# A nanobody against 6-carboxy-5,6,7,8-tetrahydropterin synthase

## The starting interface

The starting design was a 119-residue nanobody (VHH), set against a largely helical patch of bacterial 6-carboxy-5,6,7,8-tetrahydropterin synthase. All structures here were modeled, so every effect on binding is a prediction rather than a measurement.

Target sequence: MTNYVYITRRVVFSASHRLYSRHLSEQENWDIFDKCSRAKGHGHNFELFVTLKGIPDPVTGMVMNLSTLKTILQEHILDPMDHRFLNDDIAEFKDLLPSIENLVIVVWNRLKPHLGELLYEVKIIETENNFAFYRGE

Starting nanobody: QVQLAETGGGLVQPGGARTLSCAASESISDMISMGWYRQAPGKPRELVAEITVAGVTTYGDSLKGRFTISRDNAANTVNLQMNNLAPEDTALYYCNAKSPYRGKSVDYWGQGTQVTVSS

Co-folded model of the target and the binder:
Amino acid sequence: MTNYVYITRRVVFSASHRLYSRHLSEQENWDIFDKCSRAKGHGHNFELFVTLKGIPDPVTGMVMNLSTLKTILQEHILDPMDHRFLNDDIAEFKDLLPSIENLVIVVWNRLKPHLGELLYEVKIIETENNFAFYRGE
Amino acid sequence: QVQLAETGGGLVQPGGARTLSCAASESISDMISMGWYRQAPGKPRELVAEITVAGVTTYGDSLKGRFTISRDNAANTVNLQMNNLAPEDTALYYCNAKSPYRGKSVDYWGQGTQVTVSS
Repeated sequence: MTNYVYITRRVVFSASHRLYSRHLSEQENWDIFDKCSRAKGHGHNFELFVTLKGIPDPVTGMVMNLSTLKTILQEHILDPMDHRFLNDDIAEFKDLLPSIENLVIVVWNRLKPHLGELLYEVKIIETENNFAFYRGE
Repeated sequence: QVQLAETGGGLVQPGGARTLSCAASESISDMISMGWYRQAPGKPRELVAEITVAGVTTYGDSLKGRFTISRDNAANTVNLQMNNLAPEDTALYYCNAKSPYRGKSVDYWGQGTQVTVSS
């Protein structure tokens, strides 16, 4: 019997962003995004949850070595995004609003080449009450 | 320290096939990725193929679909199947592994195995 399991690694990074669309007037931005549209931006401690789906190795019992997963997340997500202003510092956000919806997609796309079919879900909690997830659909 | 040992090189006729194998001193399932590079005399080292821990493969542009990389976890090897070899494929072929160390990836290289394609 083949047992598939889901394993999640949580990491945290701090970043700032601004929710302001250049396709809207100043008033429209304020009406839609409120304080999130302010020119100096605002920051969050984003909690990132990366979930793999796989079969535990019969010898090690692991879906993936945790040191390997940790290093992939550090190099491809944390190093480029931690303590950054997402709008200006992250290439994908030059033409894309850095909402948590878009952020989970960007993180997925950066991880997929390394994690392949093991990658099941990327989830990001922006605040206690606001989160998004993406499953590659 | 990860030690890598390449085997399978040698002399082959044009149109022939050959499989290179890279044995690792540590578990290949712990590597971020493993791959094959080659260097012909007077040319820079170039990517031939790479396979990630999750099985995602990437190939160099010049290979025209003739080469296949695979992992054999039971044998702890990464293999390169080379088909329809041409004189342009003559090179020293190196195994590479990217291994985690203190939150960063570190590259390890084998000594290389020579593949010579000649009439």

Residues are numbered sequentially along each chain, without an antibody numbering scheme. In the binder's CDR1, Asp30 hydrogen-bonded to target Asn65 and, through a backbone bond, to Thr68, while Ile32 lay against Thr71 and Ile72. In CDR2, Thr52 bonded to the backbone of target His114, Val53 rested on Met64 and Thr68, Ala54 on Leu115 and Leu118, and Val56 on Pro113. In CDR3, Pro100 covered target Ser67, Thr68 and Thr71, Lys104 formed a salt bridge with Asp79, and Ser105 hydrogen-bonded to Glu75.

Each step made one or more changes to the working design, the best binder so far, and was compared with it.

## The three loops and their footholds

Step 1 combined D30S, P100Q and S105E, replacing the binder's partners for target Asn65, the Ser67–Thr71 stretch and Glu75. It came out far behind in the prediction. No reliable pose emerged, and the cost could not be divided among the changes.

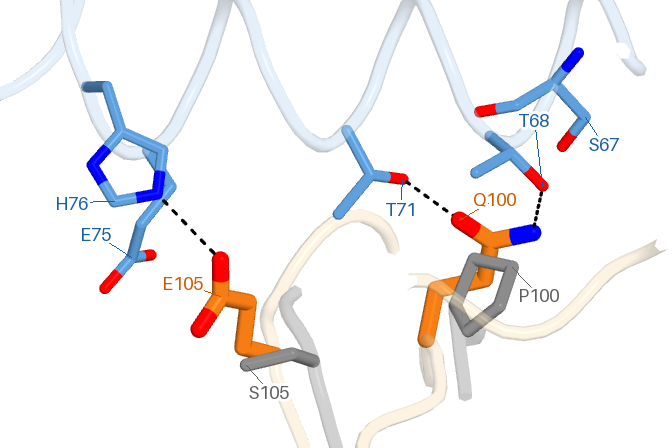
P100Q and S105E near target Ser67, Thr68, Thr71, Glu75 and His76, with old side chains gray, new ones orange and target residues blue. Each close-up shows one of several predicted models, with close polar atoms joined by dashes; the text goes by what most predictions agree on, which may be fewer bonds.

Step 2 made I32P, P100Q and G103L. Ile32 and Pro100 had both leaned on target Thr71, while Gly103 only grazed Thr71, Gln74 and Glu75. The prediction put this variant far behind too. Its placement was uncertain, leaving no contacts to explain why.

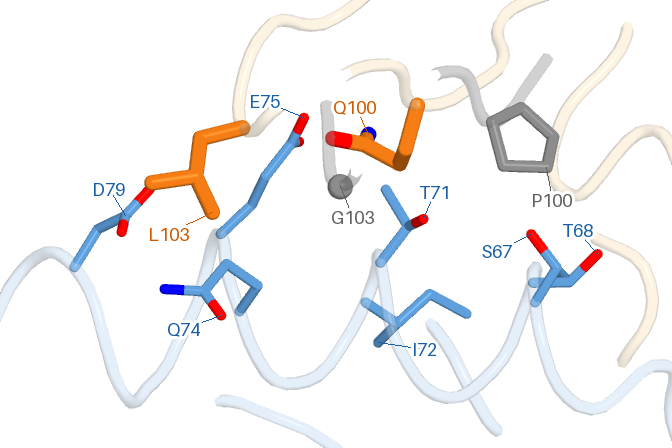
G103L and P100Q, overlaid on the earlier pose, near target Thr68, Thr71, Gln74 and Glu75.

Step 3 tried A54T alone, where alanine's methyl group met target Leu115 and Leu118. The variant came out far behind, with no dependable pose. Threonine's branched, partly polar side chain probably did not fit beside the leucines.

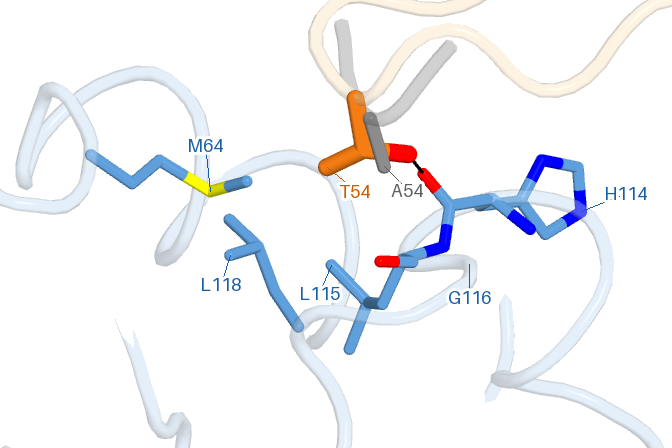
A54T beside target His114, Leu115 and Leu118.

Step 4 brought together D30E, I32R and A54L, enlarging the residues facing target Asn65, Ile72 and the leucine pair. It finished far behind in the prediction and could not be placed with confidence. Crowding was plausible at any of the three sites.

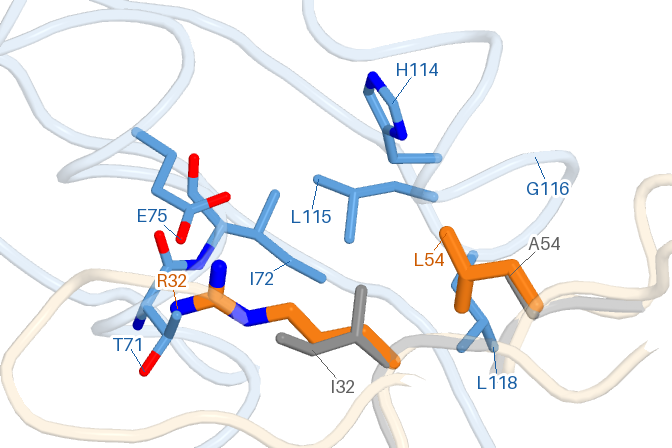
I32R and A54L, overlaid on the earlier pose, near target Thr71, Ile72, Leu115 and Leu118.

Step 5 joined D30Y, A54T and P100Q, at the contacts with target Asn65, the leucines and the Ser67–Thr71 stretch. Again the prediction left it far behind, without a settled pose. A54T had done as much alone, so this said little about the other two changes.

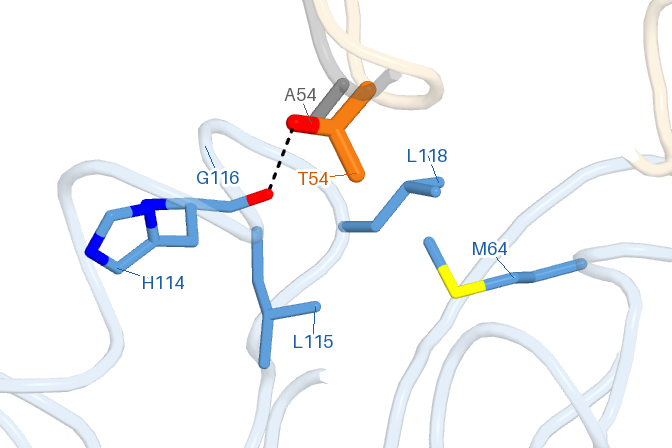
A54T near target Met64, Leu115 and Leu118.

## CDR3 along the Ser67–Glu75 helix

Step 6 made G103R, at the glycine that skimmed target Thr71, Gln74 and Glu75. It came out behind in the prediction. The arginine merely brushed Gln74, and binder Pro100 lost its contact with Ser67. The added side chain seemed to disturb the loop while gaining no partner.

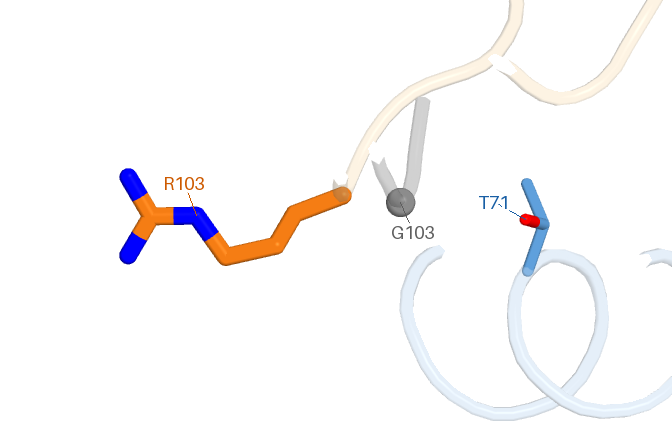
G103R near target Thr71.

Step 7 tested P100L, replacing the ring that sat on target Ser67, Thr68 and Thr71. The result was far behind, with no trustworthy pose. Leucine is also nonpolar, so proline's compact shape or its restraint on the backbone was likely what mattered.

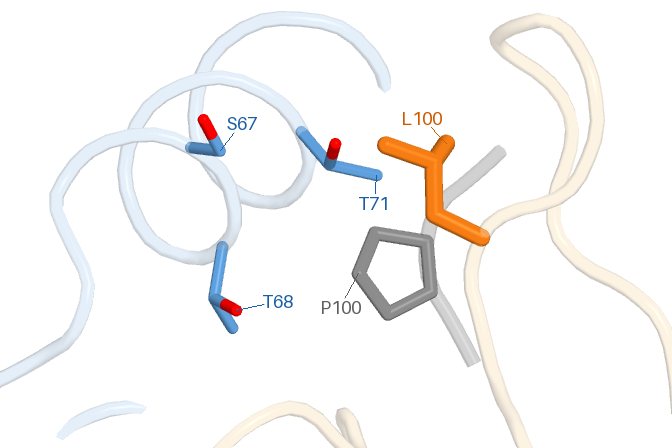
P100L against target Ser67, Thr68 and Thr71.

## The His114 edge and the Asp79 flank

Step 8 made A54G, removing the methyl group that touched target Leu115 and Leu118. This came out ahead in the prediction and became the working design. The leucine contacts gave way to a hydrogen bond between the backbones of Gly54 and target His114. Having no side chain probably let CDR2 approach or bend enough to form it.

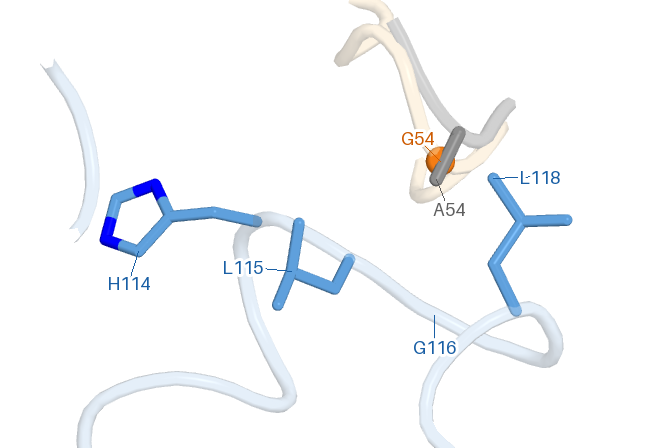
A54G beside target His114, Leu115, Gly116 and Leu118.

Step 9 added G55D, S99A and K104R. Neither Gly55 nor Ser99 had a stable target contact, and in the Gly54 design Lys104 only grazed target Thr71, Glu75 and Asp79. The prediction placed the trio ahead, and all three were carried forward. Arg104 made a salt bridge with Asp79, while Asp55 and Ala99 still had no lasting contact. Arginine's broad charged tip suits a carboxylate, making it a plausible contributor, but no variant isolated it.

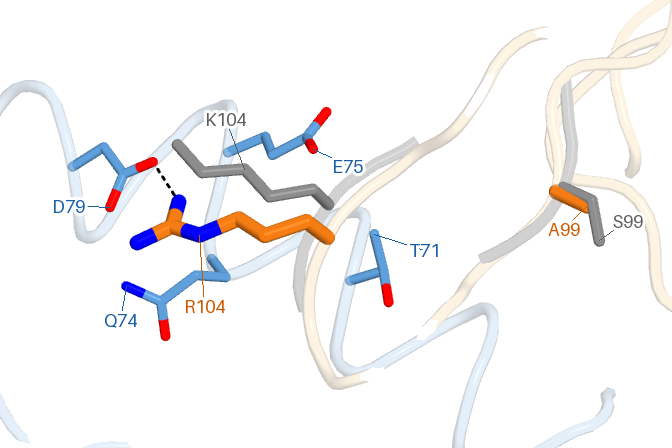
K104R and S99A, with target Thr71, Gln74, Glu75 and Asp79.

## The Ile72 patch and the CDR2 rim

Step 10 made I32V, trimming the side chain that lay on target Thr71 and Ile72. It came out about level and was not kept. Valine held both contacts, and binder Arg104 gained packing against Gln74 and Glu75. A slightly smaller branched, nonpolar residue apparently served as well.

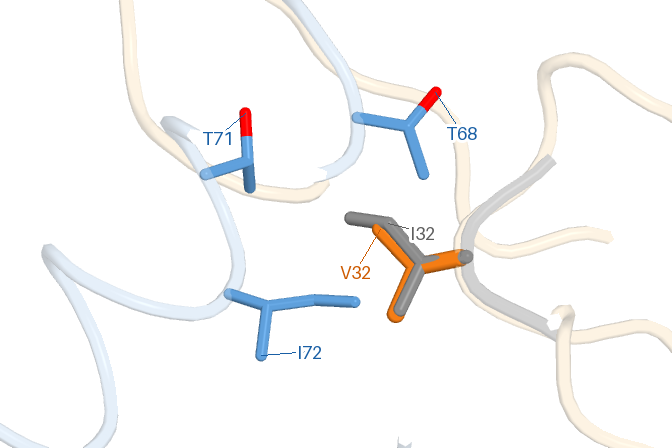
I32V against target Thr68, Thr71 and Ile72.

Step 11 tried D55N, at a position with no regular target partner. The prediction had the two designs roughly even, so Asp55 stayed. Asparagine found no partner either, suggesting that the charge here mattered little.

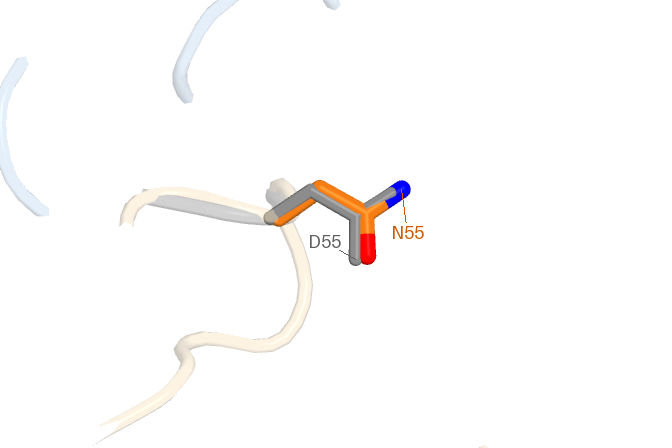
D55N, with no target residue close enough to be drawn.

## The polar contacts from Asn65 to Asp79

Step 12 combined D30T, R104S and S105E, replacing residues bonded to target Asn65 and Thr68, to Asp79 and to Glu75, respectively. It came out behind in the prediction. Thr30 kept only the backbone bond to Thr68, Ser104 made no salt bridge, and binder Pro100 came off Ser67 and Thr68. Glu105 gained a hydrogen bond to target His76 but pressed against the like-charged Glu75. Lost bonds and repulsion may both have contributed.

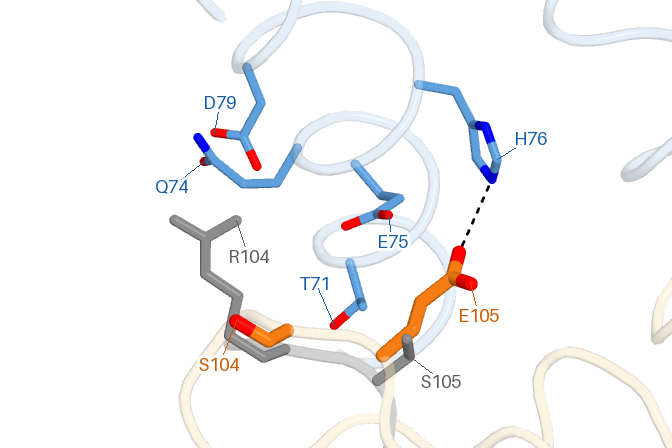
S105E and R104S near target Glu75, His76 and Asp79.

Step 13 made D30N, P100L and R104S. The old residues had bonded to target Asn65, covered Ser67 and Thr68, and paired with Asp79. This variant landed far behind in the prediction. Asn30 still touched Asn65 but no longer bonded to it, Leu100 lay on Ser67 and Thr71, and Ser104 had no stable partner. Binder Val53 also lost Thr68, suggesting that the disturbance reached CDR2.

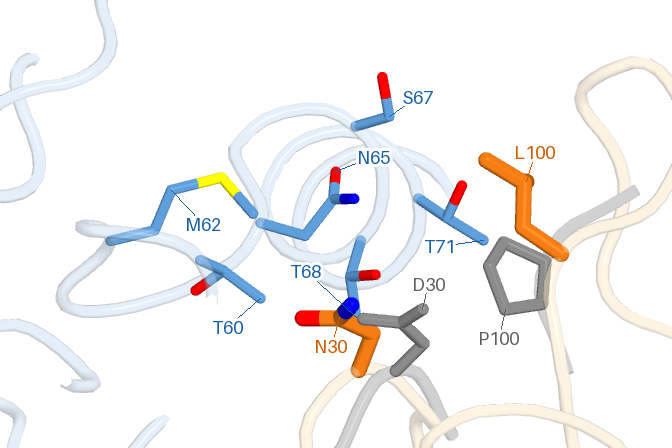
D30N and P100L near target Asn65, Ser67, Thr68 and Thr71.

Step 14 revisited those contacts with Asn65, Ser67, Thr68 and Asp79 through D30T, P100E and R104S. It too came out far behind. The Asn65 bond and the salt bridge disappeared, and Glu100 touched only Thr71. Binder Val53 lost Thr68, and Ser105 lost its backbone bond to Glu75. Step 12 had shared D30T and R104S and trailed by less, which pointed toward the proline's replacement, although that variant also differed at position 105.

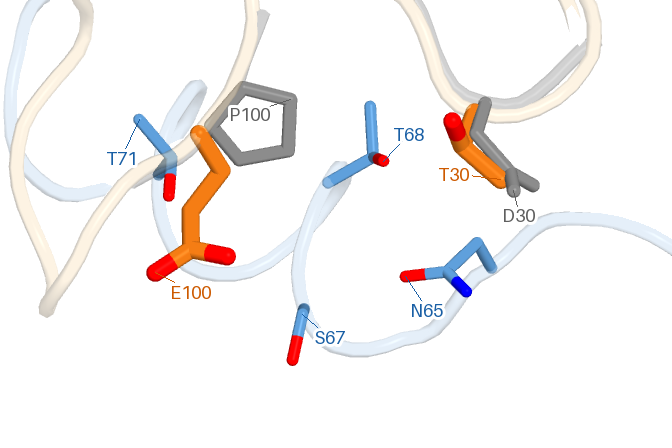
P100E and D30T near target Asn65, Ser67, Thr68 and Thr71.

## The surfaces around Ile72, Leu115 and Glu75

Step 15 tested I32N, at the residue resting on target Thr71 and Ile72. The prediction put it behind. Asparagine hydrogen-bonded to Thr71 but gave up the packing on both residues. Given valine's even result, nonpolar cover appeared to be worth more here than a polar bond.

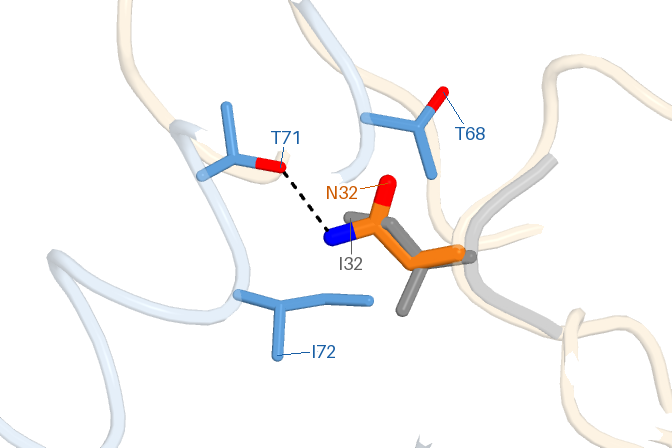
I32N beside target Thr68, Thr71 and Ile72.

Step 16 made G54L, at the glycine whose backbone bonded to target His114. It came out far behind in the prediction, with no reliable pose. Leucine should suit the neighboring target leucines chemically, so its size was the likelier obstacle, as with threonine.

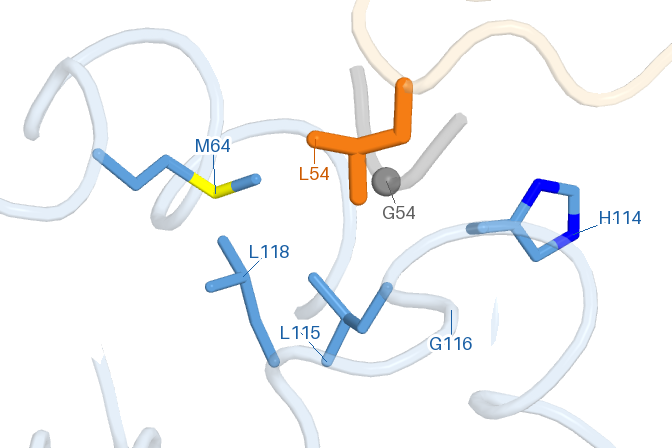
G54L near target Met64, His114, Leu115 and Leu118.

Step 17 combined G54H, G103H and S105K. Gly54 had bonded to target His114, Gly103 had skimmed Thr71 and Gln74, and Ser105 had bonded to Glu75. The variant fell far behind in the prediction, and its pose was unresolved. Single changes had already disfavored added bulk at both glycines, so lysine's effect opposite Glu75 could not be judged.

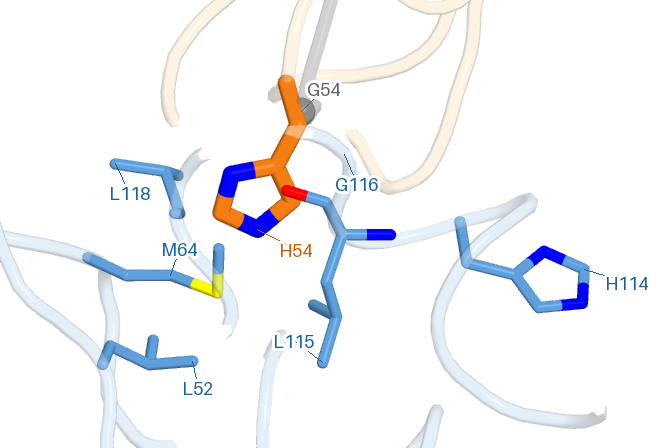
G54H, overlaid on the earlier pose, near target Met64, His114, Leu115 and Leu118.

## The whole interface

The best design overall came from step 9 and carried A54G, G55D, S99A and K104R. It came out far ahead of the starting design in the prediction, with a confidently modeled interface.

Final nanobody: QVQLAETGGGLVQPGGARTLSCAASESISDMISMGWYRQAPGKPRELVAEITVGDVTTYGDSLKGRFTISRDNAANTVNLQMNNLAPEDTALYYCNAKAPYRGRSVDYWGQGTQVTVSS

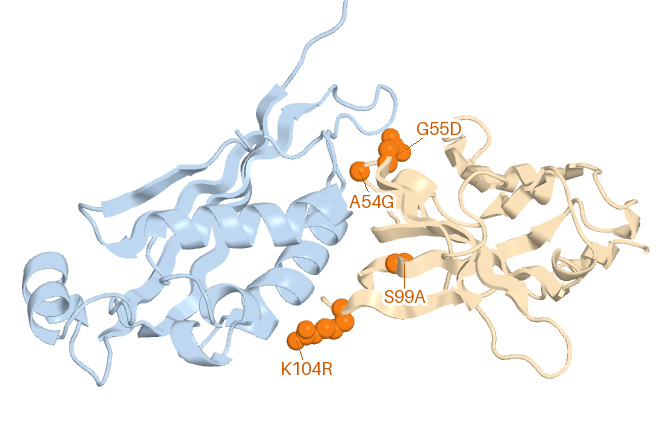
The final complex, with the target pale blue, the binder pale orange and side chains that differ from the start shown as orange spheres.

## What this target wants

The predictions favored a close backbone approach to target His114, with glycine at binder position 54, flanked by the untested contacts of Thr52, Val53 and Val56. Along the target helix, they favored a branched, nonpolar residue at position 32, either isoleucine or valine, over Thr71 and Ile72. They also favored proline at 100, against Ser67 and Thr68, and glycine at 103.

The best predicted polar arrangement paired binder Asp30 with target Asn65, Arg104 with Asp79, and Ser105 with Glu75. These three preferences were less certain, because the positions were only changed in combinations. Position 55 accepted aspartate or asparagine about equally.

The predictions argued most clearly against anything larger than alanine at 54 and against replacing Pro100. They also disfavored a bulky side chain at 103, a polar one at 32 and, more tentatively, an acidic one at 105 facing Glu75.